Scientist: Our target is a staphylococcal ribosomal-protein-serine N-acetyltransferase, and the binder is a nanobody, with each chain numbered sequentially.

The target sequence is MIGVIGLHYIDLTNKKTSIGYYLAENFQGKGIMTQCTDALIYYIYEELDINRIEIRMSTNNVRSRTILERLGFTQEGILRSNERIQGQFSDSYVYSFVKSRVL

The starting design is QVQLQESGGGLVQAGGSLRLSCAASGSISSIVAMGWYRQAPGKQRELLASINRYGGTNYADSVKDRFTISRDNAKNTVYLQINSLKPEDTAVYYCNSLSLPGPGEDEDYWGQGTQVTVSS

Modelled complex:
């Protein structure tokens, strides 16, 4: 399995969505996550007219974090003990992209 | 396939400001994001700021209060405004483009770098 990208929710009233994705360690790099993330942003921006894209991820997911930072996602904060993963509590980063309008 | 040309570096006194520019040419439609990195002697290259083709930005915590990335789409140029400079900011500053890879193409393209030297 190379990776998974999925939606947590779509809120058309507030024009926001939350997505999650995971890239398998053995197949990370070479633009796979970059291509998938860019295509997803394009679809959400052009087809769904969404203003805010939110991504939450475990603080242990260093590679996905690095890609999001290079792709211009903004870290908004850390949710303490947001998830239990394999019986252990884990913090989550919150990243977002808020679409800018060309003026 | 993408060429990047940095400019705007130089010698500046502590507390001063510079505006770095990075002009992109070539296969610019493949660029999904551009970023600024720096590397001081003996240290690893670090990401300072990024901007994607939709205007989303990210900043390293160490610089987010002092540096601002922006883009001029008409000129295919990305800028880094670097304010309140400290001697610790002395480094070679590199522009990077993150591009969709095609057949025979790389994901990353780099400029040659521009030196920023901050004197006390």
């Amino acid at each position: 399995m190379i990776g998974v990208i999925g939606l947590h929710y779509i809120d058309l009233t507030n024009k926001k969505t939350s997505i999650g994705y995971y890239l398998a360690e053995n197949f990370q790099g070479k633009g796979i996550m970059t291509q998938c993330t860019d295509a997803l942003i394009y679809y959400i921006y052009e087809e769904l007219d969404i203003n805010r894209i939110e991504i939450r991820m475990s603080t242990n997911n260093v590679r996905s974090r690095t890609i999001l930072e290079r792709l211009g996602f903004t870290q908004e904060g850390i949710l303490r003990s947001n998830e239990r993963i394999q019986g252990q509590f884990s913090d989550s980063y919150v990243y977002s992209f808020v679409k800018s309008r060309v003026l | 396939q993408v060429q990047l040309q940095e400019s705007g570096g130089g010698l500046v006194q502590a507390g001063g400001s510079l505006r770095l520019s990075c002009a992109a040419s070539g296969s610019i439609s493949s660029i999904v994001a551009m970023g600024w990195y720096r590397q001081a002697p003996g240290k690893q290259r670090e990401l300072l700021a990024s901007i994607n083709r939709y205007g989303g930005t990210n900043y390293a915590d160490s610089v987010k209060d002092r540096f601002t990335i922006s883009r001029d789409n008409a000129k295919n140029t990305v800028y880094l405004q670097i304010n309140s400079l400290k001697p610790e900011d002395t480094a070679v500053y590199y522009c990077n483009s993150l591009s969709l890879p095609g057949p025979g193409e790389d994901e990353d393209y780099w400029g040659q770098g521009t030196q920023v030297t901050v004197s006390s």

How does it sit?

Colleague: The structures and effects on binding here are all computational predictions, not experimental measurements. The nanobody lies across a helical surface. In its CDR2, R53 forms a salt bridge with target D38, and Y54 rests against target I41, Y42, Y45 and F97. Binder S50, N52, T57 and N58 hydrogen-bond to the target backbone between E69 and F73.

Target R70 is held by a salt bridge from binder D108 and hydrogen bonds from Y37 and N96. In CDR3, L98 covers target T34, R70 and L71, L100 and P101 lean on target Q35, and E107 reaches target K30, G31 and T34.

Scientist: Let's compare each nanobody mutant with the working design, the best so far. What about Y54->N, G55->Y and N58->I?

Colleague: They are strongly disfavored by the calculation, with no reliable pose. Asparagine cannot cover the hydrophobic patch as Y54 does, and isoleucine lacks the amide with which N58 can bond to the backbone of target F73. Either loss could matter, as could added bulk at 55.

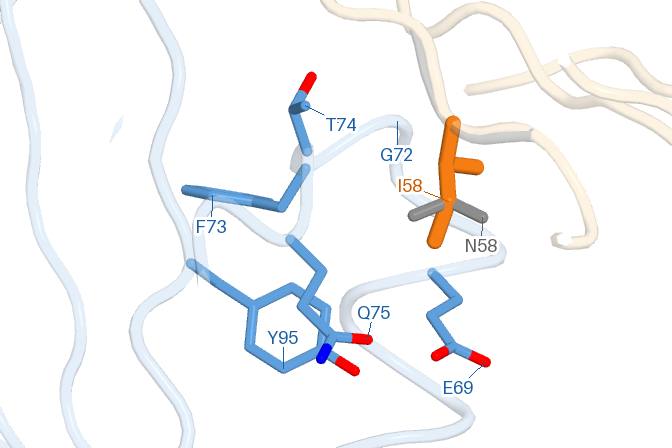
N58->I, laid onto the earlier pose near target E69, G72 and F73, with the old side chain gray, the new one orange and target residues blue. Dashes in these pictures mark polar contacts in a single prediction; the text counts only contacts that most of the models share.

Scientist: How do Y54->V and E107->R fare?

Colleague: The calculation disfavors them. Valine still reaches target Y45 and F97 but leaves I41 and Y42. R107 makes no lasting contact, perhaps because it brings positive charge toward target K30. Binder D106 picks up target T34, while S50 and T57 lose their bonds to target G72.

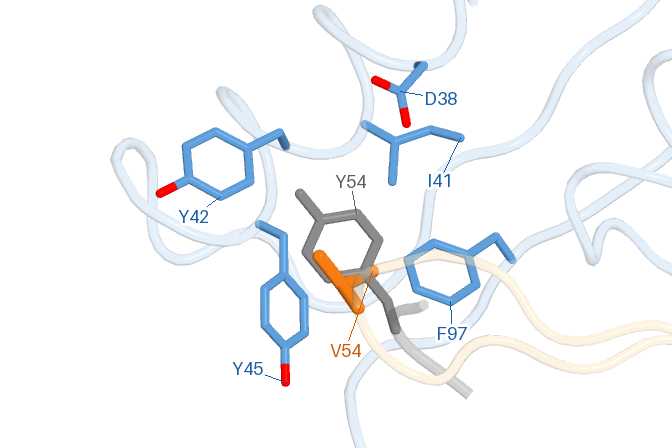
Y54->V beside target I41, Y42, Y45 and F97.

Scientist: And R53->V, T57->I and D108->N?

Colleague: That mutant is heavily disfavored and has no dependable placement. It removes the charges that pair with target D38 and R70, a plausible cause. T57 bonds through its backbone, which isoleucine could do in principle.

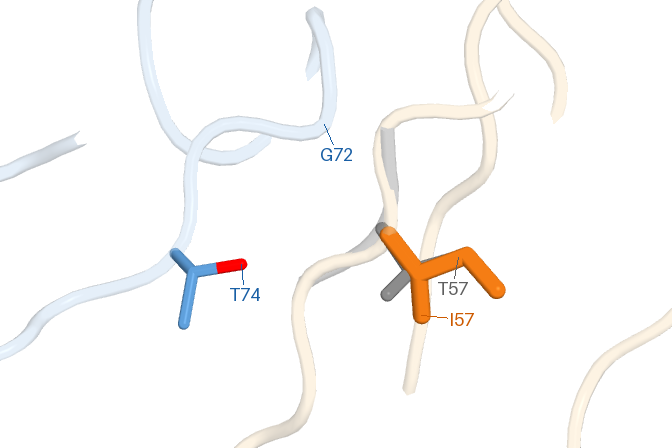
T57->I near target G72 and T74.

Scientist: Suppose we make V32->G, S50->L and Y54->T.

Colleague: The calculation strongly disfavors this and cannot settle on a pose. Glycine gives up V32's packing on target D38, leucine cannot hydrogen-bond like S50, and threonine offers far less surface than Y54. Their effects can't be separated.

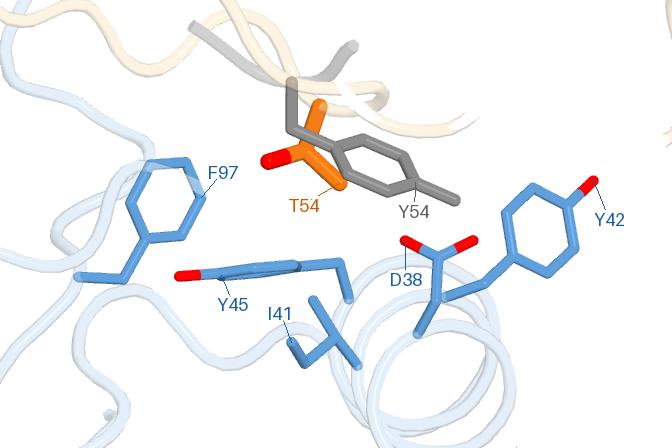
Y54->T with target I41, Y42, Y45 and F97.

Scientist: What happens with G55->P and D108->I?

Colleague: They are sharply disfavored, leaving the pose uncertain. Isoleucine cannot replace D108's salt bridge to target R70. G55 only grazes target F97, but proline restricts the backbone and might distort the turn that presents Y54.

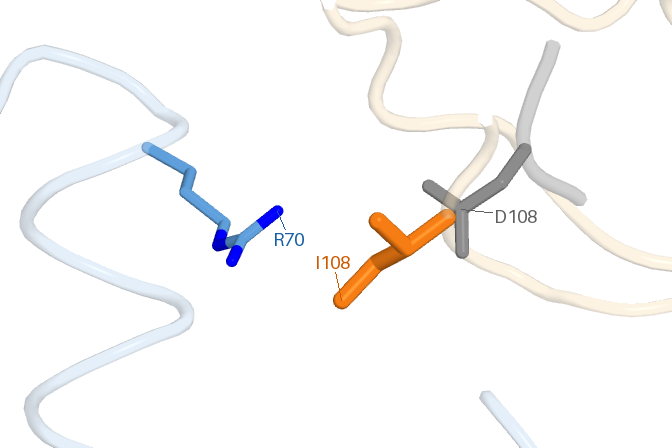
D108->I next to target R70.

Scientist: Take S50->E, G56->F and T57->V.

Colleague: Again the mutant is strongly disfavored, with no trustworthy pose. S50 bonds to the backbone of target E69 and G72, where a longer, negative side chain would probably be crowded and repelled. Phenylalanine may also strain the turn at G56, which hardly meets the target.

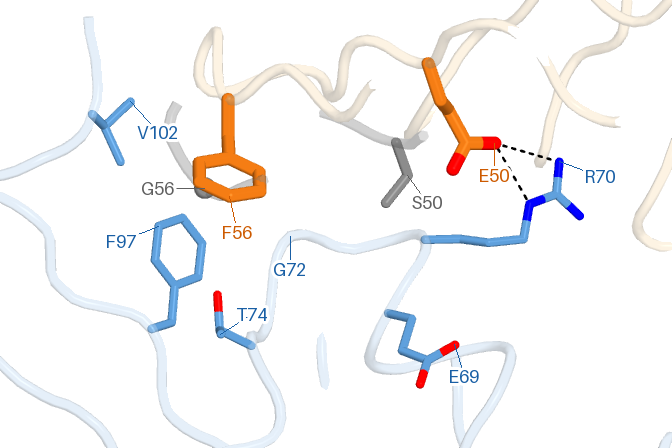
S50->E and G56->F near target E69, R70, G72 and F97.

Scientist: What about S50->G with N96->Y?

Colleague: The calculation disfavors that by a wide margin. Without the serine hydroxyl, position 50 loses its backbone partners and just brushes the target. Y96 lies against target R70 and bonds to its backbone, but binder Y37 loses its bond to that arginine. The new packing apparently fails to cover the losses.

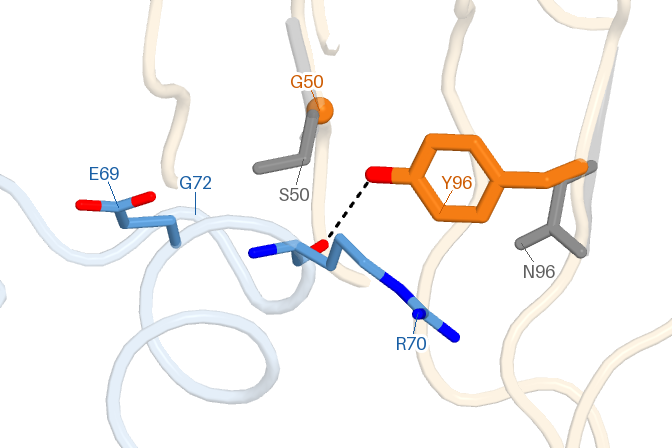
S50->G and N96->Y around target E69, R70 and G72.

Scientist: And Y54->M with N96->D?

Colleague: The pair is disfavored, although D96 turns a hydrogen bond with target R70 into a salt bridge. Methionine keeps target I41 and Y45 but misses Y42 and F97, and binder L47 leaves target E69 and R70. A flexible chain may fill the patch less well than a flat ring.

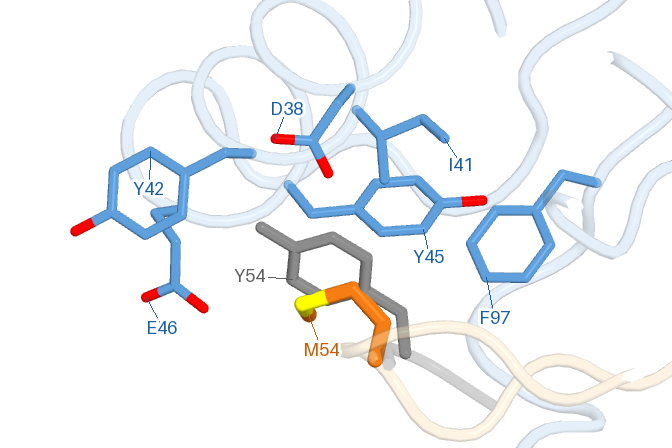
Y54->M among target I41, Y42, Y45 and F97.

Scientist: How about I28->T, Y54->F and P101->T?

Colleague: This mutant is favored by the calculation and becomes the working design. F54 keeps the ring against target I41, Y42 and Y45, and its backbone bonds to Y45, so the tyrosine hydroxyl seems dispensable. Position 28 stays out of contact.

T101 gives up proline's contact with target Q35, but the backbone of binder G104 now bonds there, and L100 gains target T34. Binder D106 also sits on target G31 and T34. Removing proline may let CDR3 resettle, though no single mutation can take the credit.

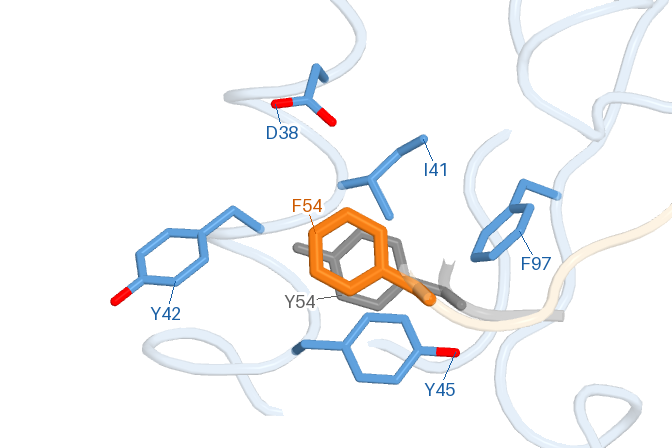
Y54->F against target I41, Y42, Y45 and F97.

Scientist: From there, what do N96->S, P103->W and D106->R do?

Colleague: They are heavily disfavored. Serine seems too short to keep N96's bond to target R70. R106 loses aspartate's bond to target T34 and puts a positive charge near R70, which likely repels it. W103, despite its size, only skims target Q35, as proline does.

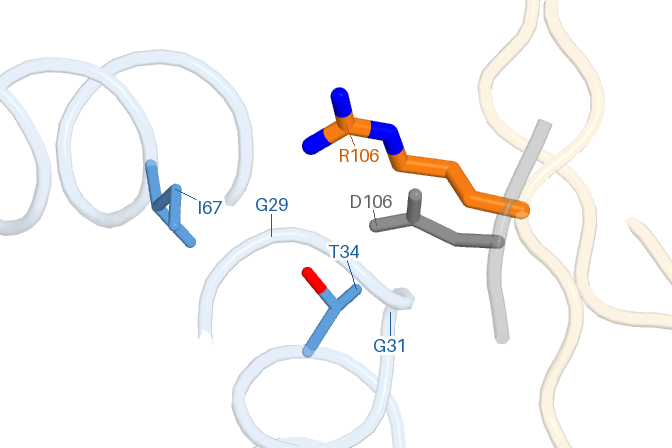
D106->R near target G29, G31, T34 and I67.

Scientist: What about S99->A and T101->I?

Colleague: The calculation favors them, and both carry forward into the working design. Neither position holds a steady target contact before or after, so contacts don't explain the gain. An effect on the shape of CDR3 is possible.

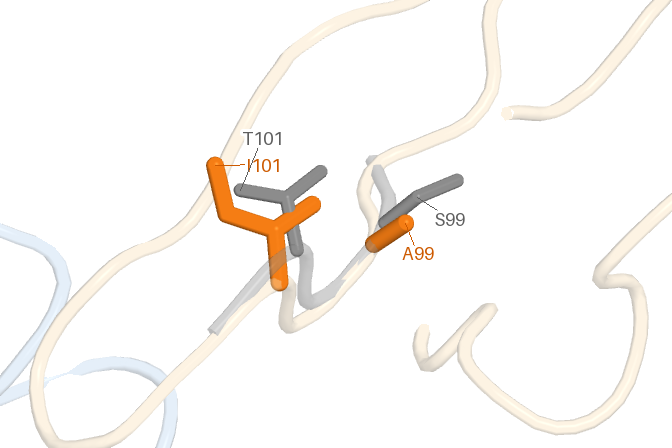
S99->A and T101->I, with no target residue close enough to draw.

Scientist: Consider N58->S, E105->M and D106->Y.

Colleague: These are strongly disfavored, and no convincing pose emerges. Serine may fall short of N58's bond to the backbone of target F73, and tyrosine is bulky for D106's place against target G31 and T34. E105 has little contact to lose.

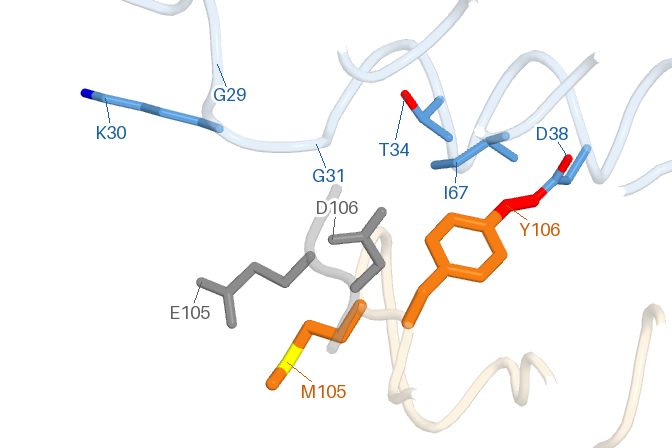
D106->Y and E105->M near target K30, G31 and T34.

Scientist: And G104->E with E105->D?

Colleague: The calculation disfavors them substantially. G104's backbone bonds to target Q35 and to the backbone of I32, whereas E104 merely rests on I32. Glycine may allow a close approach that a side chain prevents. Position 105 stays peripheral.

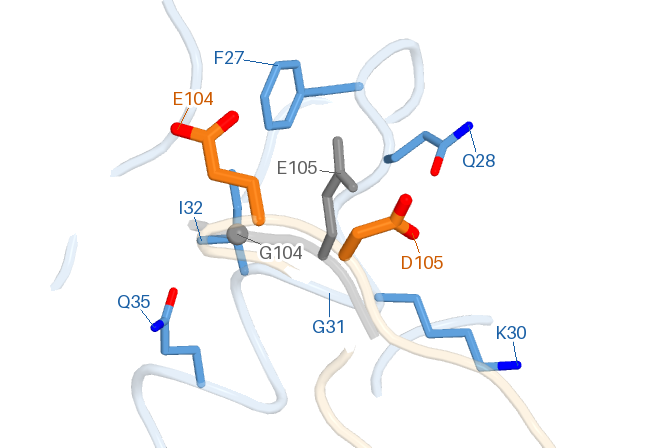
G104->E and E105->D beside target K30, G31, I32 and Q35.

Scientist: What comes of L98->I, G104->P and D106->L?

Colleague: A strongly disfavored mutant. I98 keeps target R70 but loses T34. P104 has no backbone NH to donate, and G104's bonds disappear. L106 still covers target G31 and T34 but cannot hydrogen-bond with its side chain. Nonpolar contact seems a poor substitute along this edge.

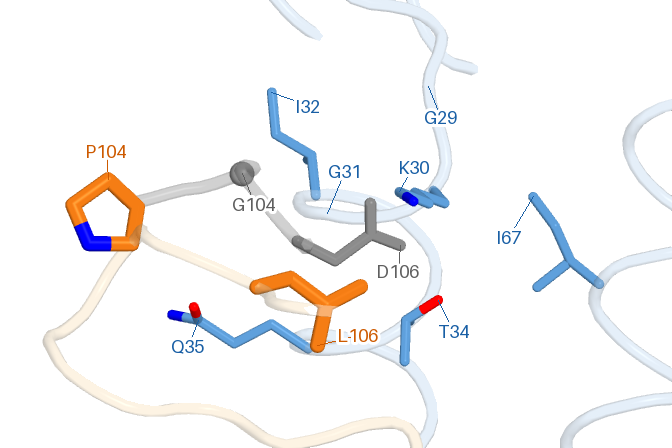
D106->L and G104->P near target G31, I32, T34 and Q35.

Scientist: How do G55->L and N96->Y compare?

Colleague: They are neither favored nor disfavored to any clear extent, so the working design stays. L55 gains packing on target V102, and Y96 again lies on target R70 and bonds to its backbone, while F54 loses its packing on target Y45. This hints that S50->G is the costlier half of the earlier pair containing N96->Y, though the backgrounds differ and L55 could be compensating.

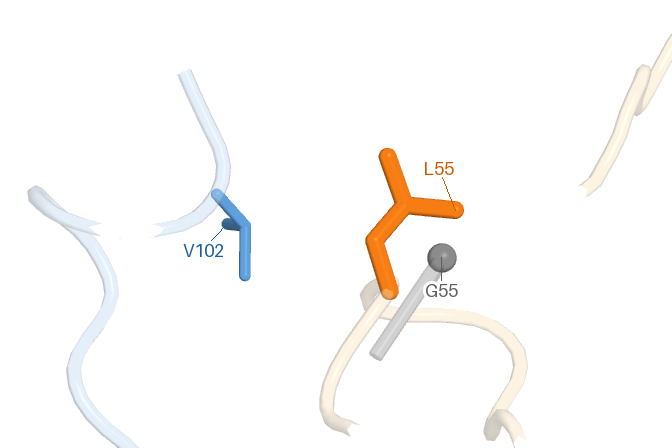
G55->L beside target V102.

Scientist: What about F54->L and E105->S?

Colleague: The calculation disfavors them. Leucine holds target I41 and Y45 and adds F97, but loses Y42, as valine and methionine do. Position 105 remains marginal, so the missing ring is the likelier cause.

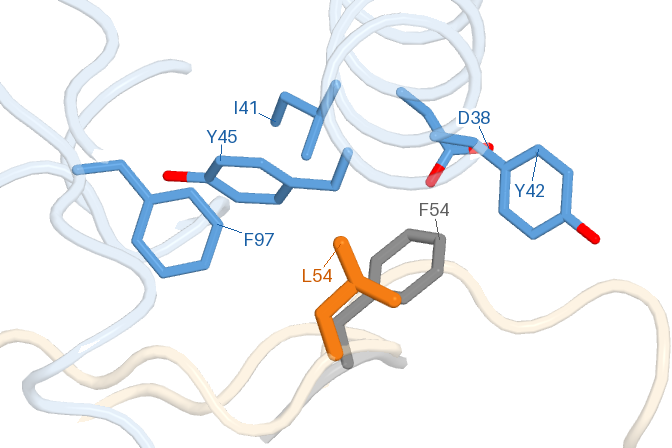
F54->L with target I41, Y42, Y45 and F97.

Scientist: And N58->P with L100->Q?

Colleague: They are severely disfavored, with no reliable binding position. Proline removes the amide that reaches target F73 and may disrupt the binder's strand. Glutamine puts a polar group where L100 lies against target T34 and Q35.

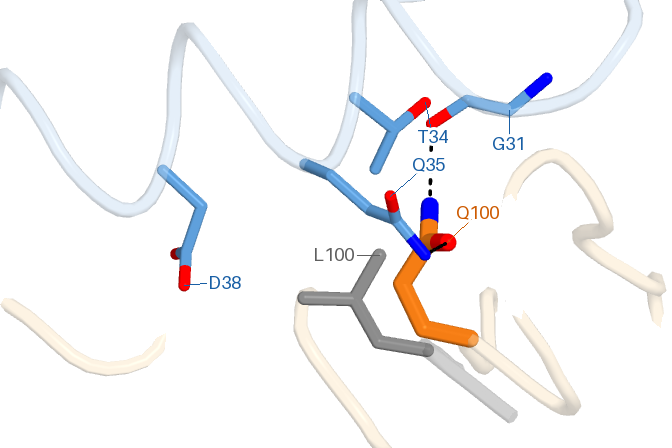
L100->Q near target G31, T34, Q35 and D38.

Scientist: Suppose we use R53->Q, F54->W and G55->A.

Colleague: That combination is disfavored by the calculation. W54 covers the same target residues as phenylalanine, and A55 still only grazes target V102. The clearest change is that Q53 trades the salt bridge with target D38 for a neutral hydrogen bond. That may be the cost, although tryptophan could also fit less well.

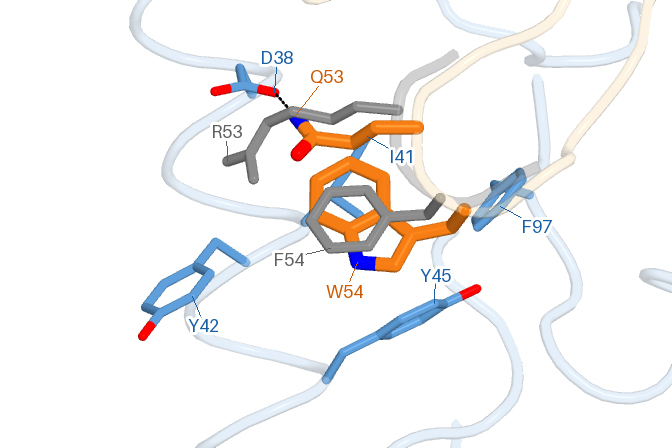
F54->W and R53->Q around target D38, I41, Y42 and Y45.

Scientist: What about L98->G and D106->S?

Colleague: The calculation strongly disfavors them and finds no credible pose. Glycine removes the side chain that spans target T34 and R70, and serine drops D106's negative charge beside target G31 and T34. Both could loosen CDR3's hold.

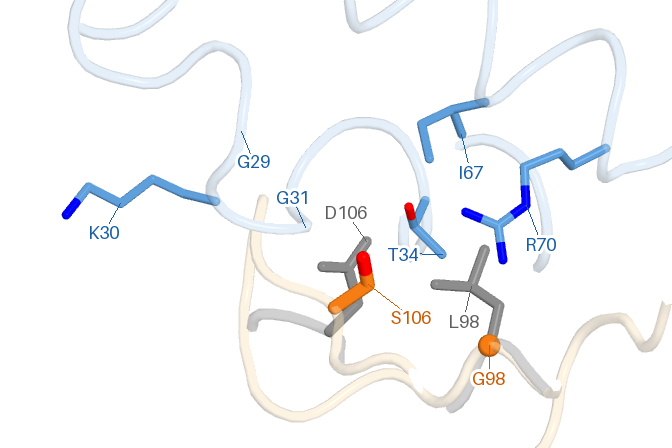
D106->S and L98->G, laid onto the earlier pose near target G31, T34 and R70.

Scientist: Which design is best overall?

Colleague: The one carrying I28->T, Y54->F, S99->A and P101->I. It is favored over the start, and its predicted interface is moderately confident.

Its sequence is QVQLQESGGGLVQAGGSLRLSCAASGSTSSIVAMGWYRQAPGKQRELLASINRFGGTNYADSVKDRFTISRDNAKNTVYLQINSLKPEDTAVYYCNSLALIGPGEDEDYWGQGTQVTVSS

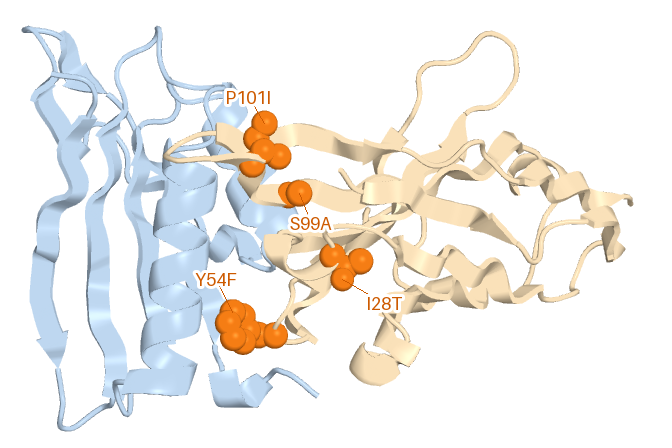
The final complex, with the target pale blue, the binder pale orange and the side chains that differ from the start as orange spheres.

Scientist: So what does this target want from a binder?

Colleague: Because mutations come in groups, the lessons are inferences. The predictions favor an aromatic ring at binder 54, with phenylalanine in the best design, over target I41, Y42 and Y45. They favor complementary charges, with binder R53 facing target D38 and binder D108 facing target R70. Small polar side chains at binder S50, N52 and N58 suit the exposed target backbone from E69 to F73.

In CDR3, they favor leucines at 98 and 100 around target T34, glycine at 104 for backbone bonds to target I32 and Q35, and aspartate at 106 to bond with T34. Binder 96 contacts R70 as asparagine, and tyrosine can be tolerated there.

The predictions argue against removing either salt bridge, shrinking 54 or 98, replacing S50, N58 or G104, and bringing positive charge near target R70 or K30.